The target was an ABM domain-containing protein from Gammaproteobacteria.

Target sequence: MIHLIAEIKAASGCEAALEALLKGLLEPTREENGCCQYELFADQQIPGLYIMQEIWCSQETLDQHLVSEHFNHFKLESDRLELVEYVQLRPMNFIG

Starting nanobody sequence: EVQLVESGGGVVQPGGSLRLSCAASGFTSSTYISYWYRQAAGIERELIASITSSGTAYYVDSVKGRFTISRDNSENTMYLQMNSLRAEDTGLYYCAKLVMEPNPGGTYRILNTYWGQGTLVTVSS

Computed backbone of the complex, before any changes:
């Protein structure tokens, strides 16, 4: 099991556009065979700050996600439109 | 200093082959995903292939079966083998790397994208 917390911060003025792209990832990602959890959260106080909570069955299944059409579309569009200020990735251990 | 340098571009006839290289230097952090993009004149840059650190690869439909992305970990170099080239493959080809790096002053890692300068591929008779 791979447990990830991804923190994604929108560039100033890009909050709505980034949110739409992130929402577009949800259903295709959840349909992947190796996706155990894929949940999107918006911070209550900081506009444009999002958390993606992810659980993958294995590194192989995470790798398949990272080369999927929906992830590549997200990456290409977010780069083209300069929507993202930063992505911080936190691999986690499950402890309870 | 982190640097990506593409090479191998040139002029080739339709049906021909080229092999592009992307040499990486100055990287101290792990590569998460490596990419090849291309940009034709007057068109936005498009992703054509990507590969993960474990070797899982993706290709856009227009190049499937003709292009192969690969890596040589001992030389820190990525390649794009391009076969059966067509006029529509003409463009500037960029490599890119998504790298997981320690953030300055922080305890977590950030994902940064690094780009090469591009190498020109021209397919013409």
């Amino acid at each position: 099991m791979i447990h990830l917390i991804a923190e994604i911060k929108a560039a100033s003025g890009c909050e709505a556009a980034l949110e739409a792209l992130l929402k577009g990832l949800l259903e295709p990602t959840r349909e992947e065979n190796g996706c155990c959890q894929y949940e999107l959260f918006a911070d209550q106080q900081i506009p444009g700050l999002y958390i993606m909570q992810e659980i993958w069955c294995s590194q192989e299944t995470l790798d398949q996600h990272l080369v999927s059409e929906h992830f590549n579309h997200f990456k290409l569009e977010s780069d083209r439109l300069e929507l993202v200020e930063y992505v911080q990735l936190r691999p986690m251990n499950f402890i309870g | 200093e982190v640097q990506l340098v593409e090479s191998g571009g040139g002029v080739v006839q339709p049906g021909g082959s080229l092999r592009l290289s992307c040499a990486a230097s100055g990287f101290t952090s792990s590569t998460y995903i490596s990419y090849w993009y291309r940009q034709a004149a007057g068109i936005e840059r498009e992703l054509i292939a990507s590969i993960t650190s474990s070797g899982t690869a993706y290709y856009v439909d227009s190049v499937k079966g003709r292009f192969t992305i690969s890596r040589d970990n001992s030389e820190n170099t990525m390649y794009l083998q391009m076969n059966s080239l067509r006029a529509e493959d003409t463009g500037l080809y960029y490599c890119a790397k998504l790298v997981m790096e320690p953030n300055p002053g922080g305890t977590y890692r950030i994902l940064n994208t690094y780009w090469g300068q591009g190498t020109l591929v021209t397919v013409s008779s």

None of these binders was made or assayed; all structures and binding effects are computed predictions.

## Variant 1: I33K

In the I33K variant, the predicted interaction with the target was greatly weakened relative to the starting design, the first baseline. Binder Ile33, in CDR1, had rested against target Leu66, whereas lysine gave no reliable binding pose. A charge was probably ill suited to this nonpolar contact.

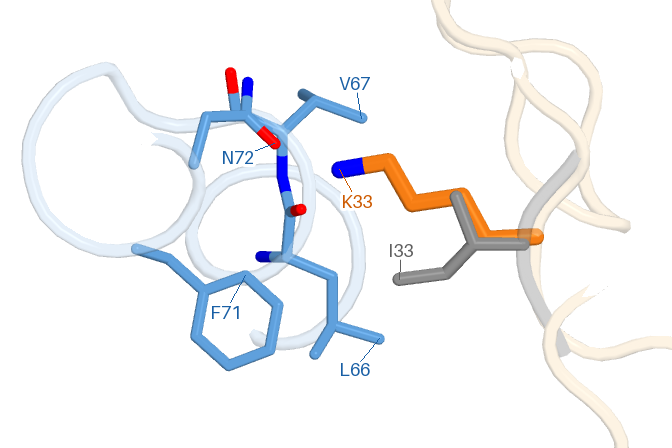
I33K laid onto the earlier pose, with the old side chain gray, the new one orange, and target Leu66, Val67, Phe71 and Asn72 blue. The close-ups each come from a single predicted structure, whose polar contacts are dashed; the discussion ignores those that don't recur across predictions.

## Variant 2: Y58N

Following Y58N, the modelled complex was about equally stable, and the baseline stayed. The CDR2 tyrosine had covered target Val67, Glu69 and Asn72; asparagine reached only Val67. The pose shifted, and new hydrogen bonds from binder Tyr32 and Tyr35 may have offset the losses, which included the bond from binder Ser54 to target Asp63.

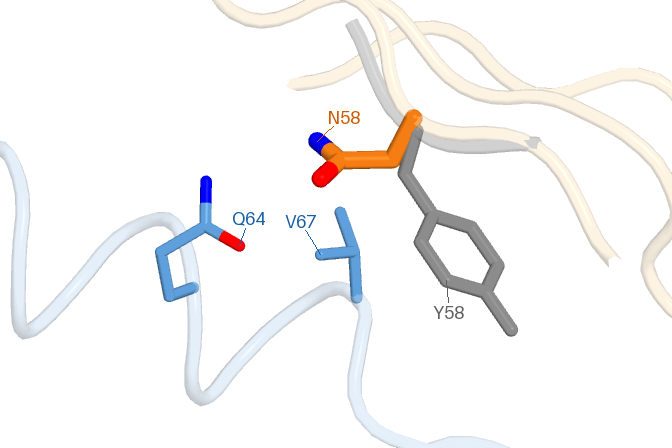
Y58N, with the old binder laid onto the new pose, beside target Gln64 and Val67.

## Variant 3: T56Y

T56Y left predicted binding about as potent as before and was not kept. In CDR2, threonine had packed against target Asp63. Tyrosine also reached target Glu60, Gln64 and Val67 and hydrogen-bonded to Glu60, but this broader footprint brought no evident benefit.

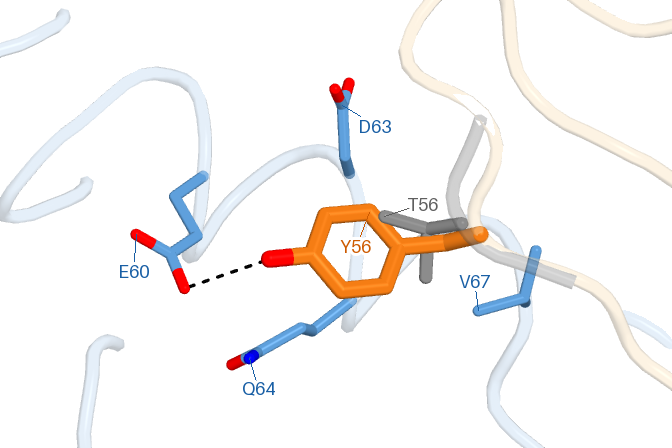
T56Y with target Glu60, Asp63, Gln64 and Val67.

## Variant 4: T107S

The T107S variant was expected to bind more tightly and became the baseline. The CDR3 threonine had made no consistent contact, and serine only grazed target Arg90. So faint a contact hardly explained the gain, although losing a methyl group may have eased the loop's conformation.

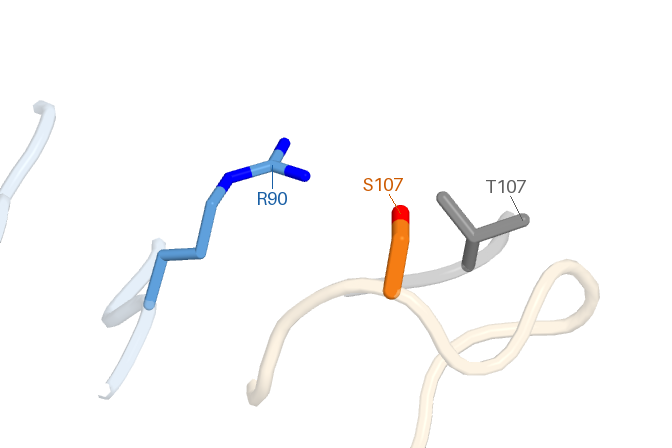
T107S with target Arg90.

## Variant 5: T56I

T56I came out behind the baseline in the predictions. Threonine's packing against target Asp63 gave way to glancing contacts with Glu60, Asp63, Gln64 and Val67, and binder Tyr58 exchanged target Glu69 for Asn72. Unlike threonine and tyrosine, isoleucine offered no hydroxyl, perhaps a drawback on this largely polar surface.

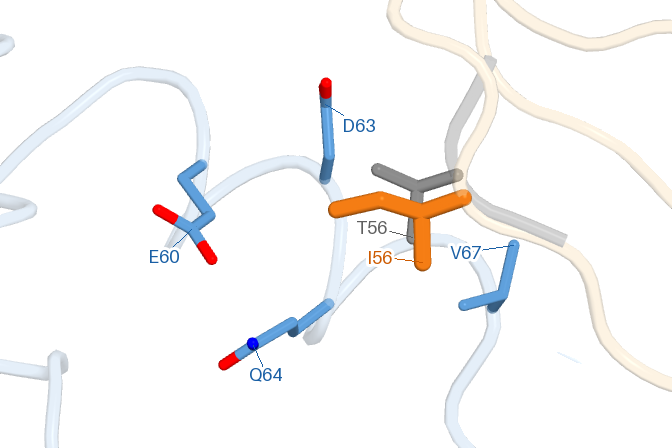
T56I with target Glu60, Asp63, Gln64 and Val67.

## Variant 6: T113I

In the T113I variant, the computed interaction was far weaker. Binder Thr113, in CDR3, had hydrogen-bonded to target Lys75. An isoleucine side chain cannot accept that bond, a likely reason why no dependable pose emerged.

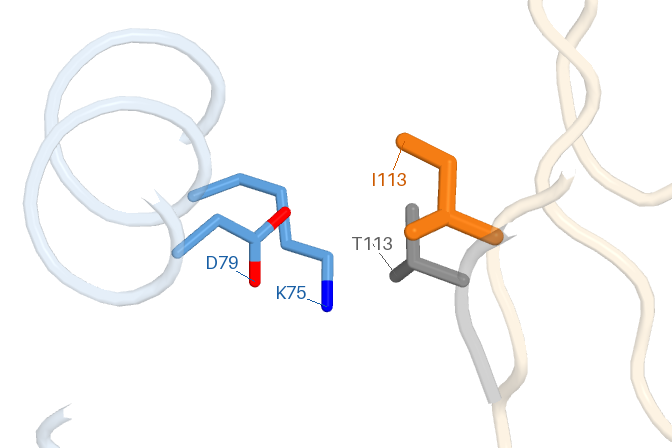
T113I with target Lys75 and Asp79.

## Variant 7: T52K

Following T52K, the complex was predicted to be much less stable. The CDR2 threonine had sat against target Asp63, and with lysine the binder could not be placed with confidence. Although its charge complemented the aspartate, the long side chain may not have fitted.

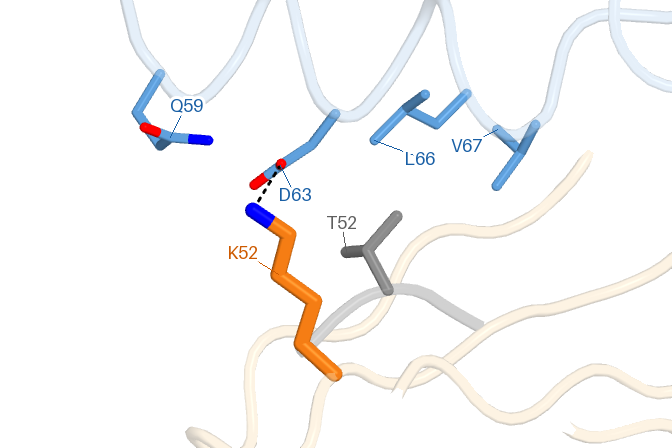
T52K with target Gln59, Asp63, Leu66 and Val67.

## Variant 8: S107D

S107D rendered the nanobody a less potent binder in the model. Aspartate lost serine's faint contact with target Arg90, and neighbouring binder Tyr108 stopped packing against that arginine. A nearby opposite charge was not enough to produce a salt bridge.

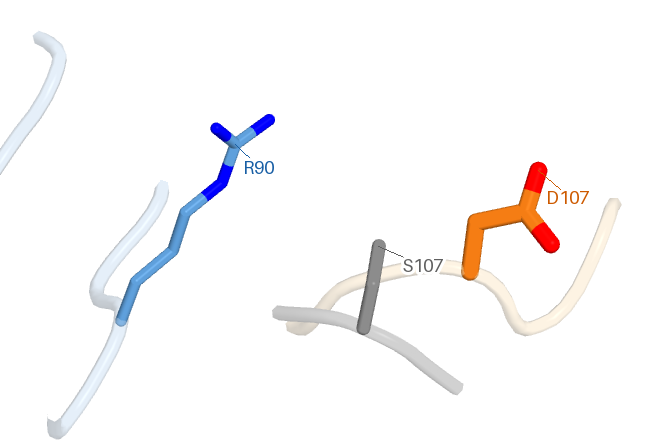
S107D with target Arg90.

## Variant 9: Y108E

The Y108E variant was expected to bind about as tightly as the baseline and was not carried forward. Glutamate preserved this CDR3 position's packing against target Gln88 and Arg90 and added a salt bridge to Arg90, while binder Tyr35 gained packing against target Lys75. The cost of desolvating the charges may have cancelled their attraction.

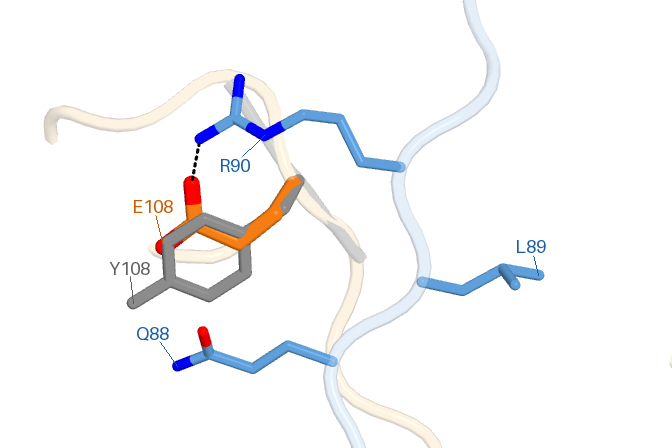
Y108E with target Gln88, Leu89 and Arg90.

## Variant 10: S107E

S107E was predicted to fall behind the baseline. The light touch on target Arg90 disappeared, and glutamate found no lasting partner, although binder Tyr58 gained contact with target Asn72. With both acids unfavourable, position 107 appeared to prefer a small, neutral residue.

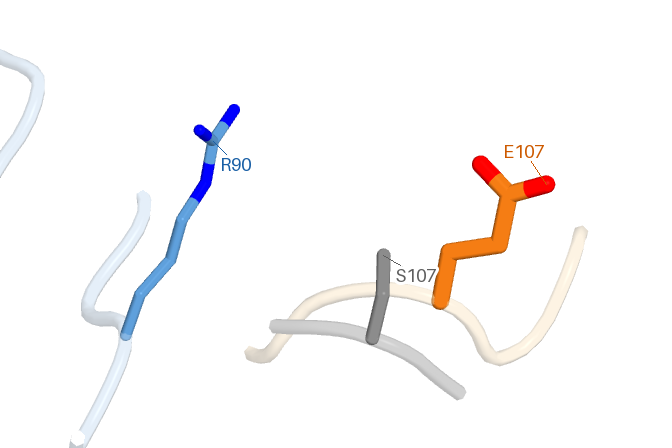
S107E with target Arg90.

## Variant 11: I33T

In the I33T variant, the modelled interaction was severely weakened. Isoleucine had packed against target Leu66, but threonine yielded no trustworthy pose. Since threonine is also branched at the beta carbon, this result and that for lysine suggested a need for nonpolar bulk.

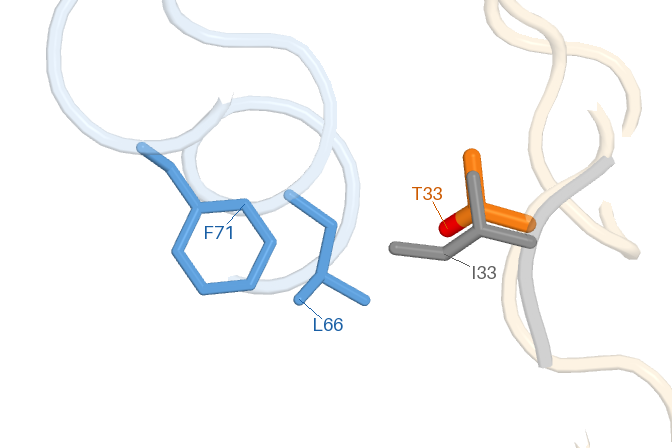
I33T with target Leu66 and Phe71.

## Variant 12: L111M

Following L111M, the computed complex was less stable. Binder Leu111, in CDR3, had formed a backbone-to-backbone hydrogen bond with target Val87 and nestled against Val87 and Leu89. Methionine kept the bond but lost the packing, suggesting that branched leucine fitted this strand better than a flexible chain of similar size.

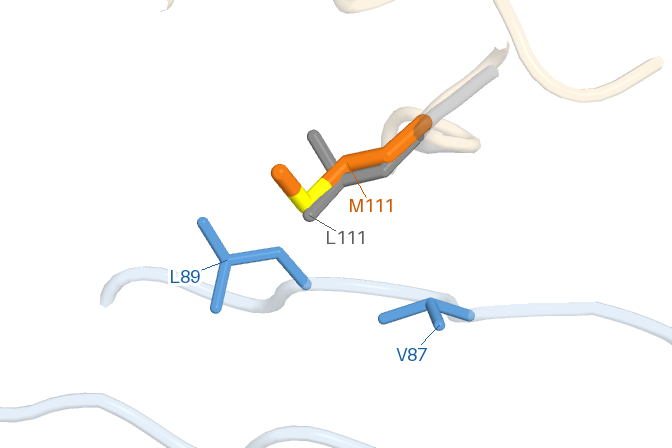
L111M with target Val87 and Leu89.

## Variant 13: L111G

L111G lowered predicted binding potency. Glycine lost both leucine's packing and the backbone bond to target Val87, and merely brushed target Lys75. Elsewhere in CDR3, Asn103 and Ser107 gained hydrogen bonds to target Gln88, while binder Tyr108 lost its hold on Gln88 and Arg90. Leucine had probably helped to seat the loop along the strand.

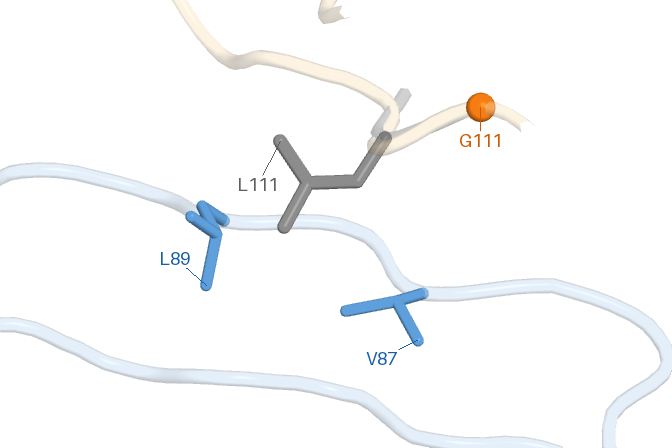
L111G with target Val87 and Leu89.

## Variant 14: Y58R

The Y58R variant was expected to bind more weakly. Arginine retained contact with target Val67 but lost Glu69, despite their opposite charges. Binder Tyr32 and Tyr35 gained hydrogen bonds, while binder Ser54 and Leu98 lost contacts. Much the same had happened with asparagine, so the contacts did not explain why arginine fared worse.

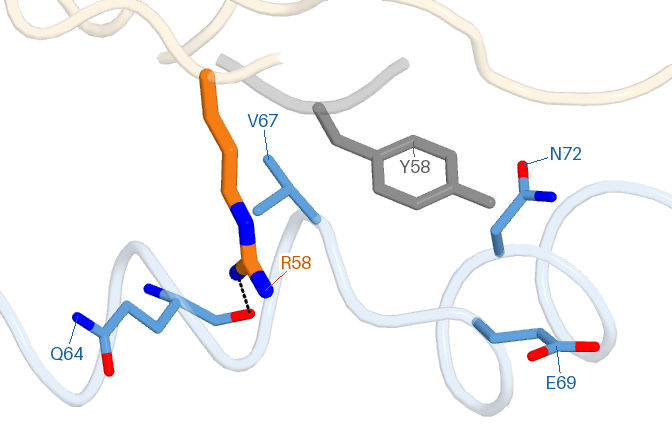
Y58R with target Gln64, Val67, Glu69 and Asn72.

## Variant 15: Y35S

Y35S trailed the baseline in the predictions. The CDR1 tyrosine had only skimmed target Phe71, Asn72 and Lys75, and serine made no persistent contact. Binder Tyr37, Ser50 and Trp115 gained contacts, but Ser54, Tyr58 and Leu98 lost others, so the ring may have supported the surrounding interface.

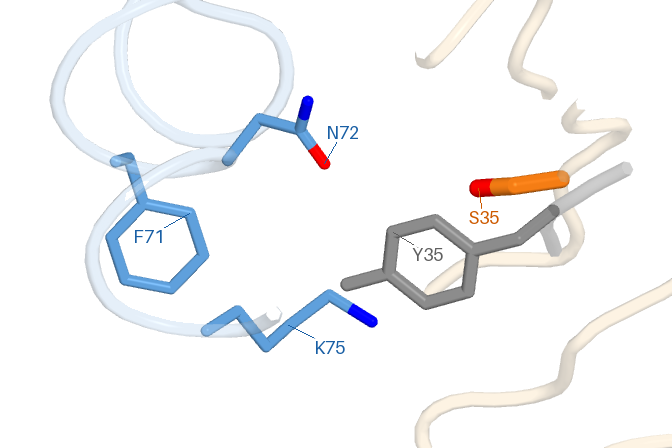
Y35S with target Phe71, Asn72 and Lys75.

## Variant 16: T52I

In the T52I variant, the predicted interaction was weakened. Isoleucine lay against target Asp63 as threonine had, leaving no lost contact to blame. A larger, wholly nonpolar side chain may have been a poorer neighbour for the carboxylate.

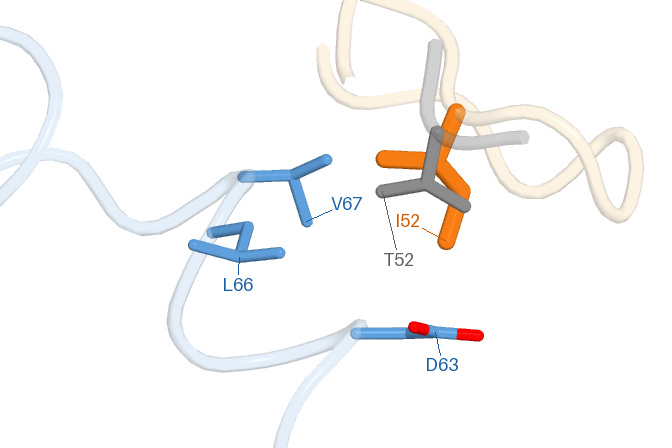
T52I with target Asp63, Leu66 and Val67.

## Variant 17: T52S

Following T52S, the modelled complex was far less stable. Serine kept both the hydroxyl and the packing against target Asp63, so the contacts did not account for so large a loss. Taken with lysine and isoleucine, the result suggested that threonine's exact shape mattered as well as its polarity.

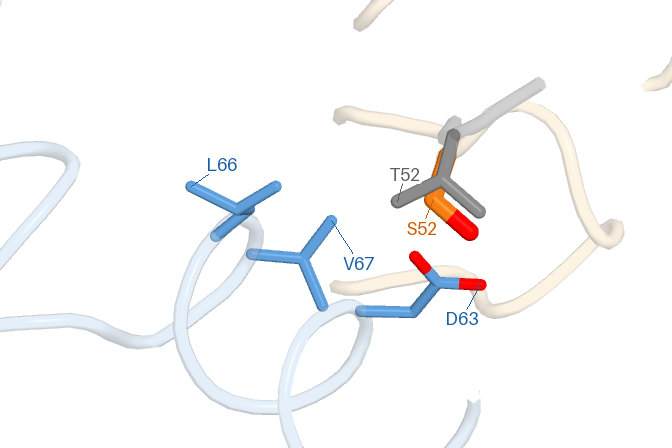
T52S with target Asp63, Leu66 and Val67.

## Variant 18: I110L

I110L left computed binding potency essentially unchanged and was not adopted. The CDR3 isoleucine had lightly touched target Val87, and leucine did the same to Val87 and Gln88. So peripheral a side chain apparently tolerated either isomer.

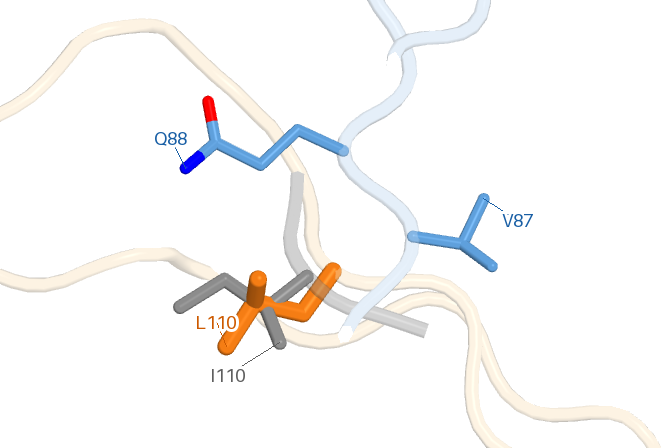
I110L with target Val87 and Gln88.

## Variant 19: L98Y

L98Y was predicted to come out ahead of the baseline and was kept. At this CDR3 position, both residues packed against target Lys75. An aromatic ring may have offered the lysine a broader surface or a cation–π interaction, although no new contact established this.

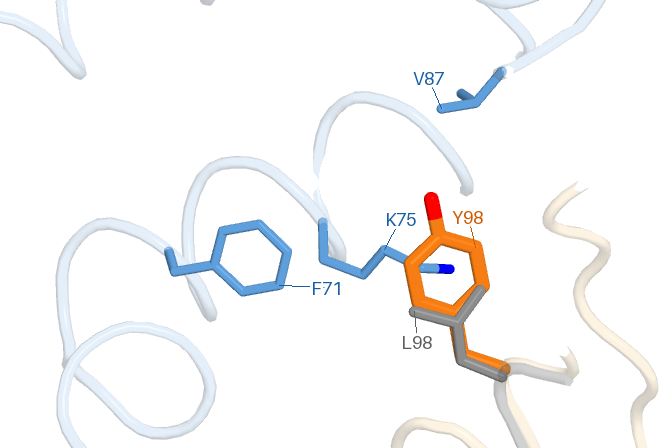
L98Y with target Phe71, Lys75 and Val87.

## The resulting design

The best design combined T107S and L98Y. It was predicted to bind far better than the starting nanobody, with moderate confidence in the modelled interface.

Final sequence: EVQLVESGGGVVQPGGSLRLSCAASGFTSSTYISYWYRQAAGIERELIASITSSGTAYYVDSVKGRFTISRDNSENTMYLQMNSLRAEDTGLYYCAKYVMEPNPGGSYRILNTYWGQGTLVTVSS

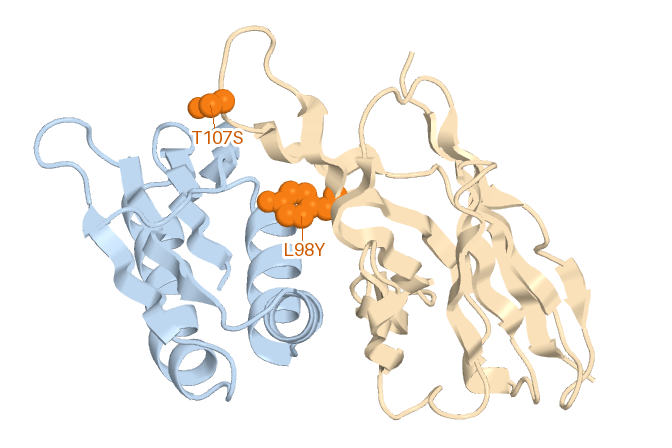
The final complex, with the target pale blue, the binder pale orange, and the T107S and L98Y side chains as orange spheres.

## What the target favoured

On the target's helical surface, the predictions favoured nonpolar bulk at binder position 33, where isoleucine met target Leu66 and Phe71. They preferred threonine at binder position 52, beside target Asp63, which also accepted a hydrogen bond from binder Ser54. Target Lys75 was best served by an aromatic Tyr98 and a hydrogen-bonding Thr113 on the binder.

Along the target's strand, binder Arg109 and Leu111 made backbone hydrogen bonds to Leu89 and Val87 respectively. Here the predictions favoured leucine's branched shape at binder position 111 and a small, neutral serine at 107. Binder positions 56, 58, 108 and 110 each tolerated an alternative without gaining from it.

The predictions argued most strongly against lysine or threonine at binder position 33, lysine or serine at 52, and isoleucine at 113. They also disfavoured acids at 107, isoleucine at 52 or 56, arginine at 58, methionine or glycine at 111, and serine in place of the ring at 35. No added charge improved predicted binding, even beside an opposite charge on the target.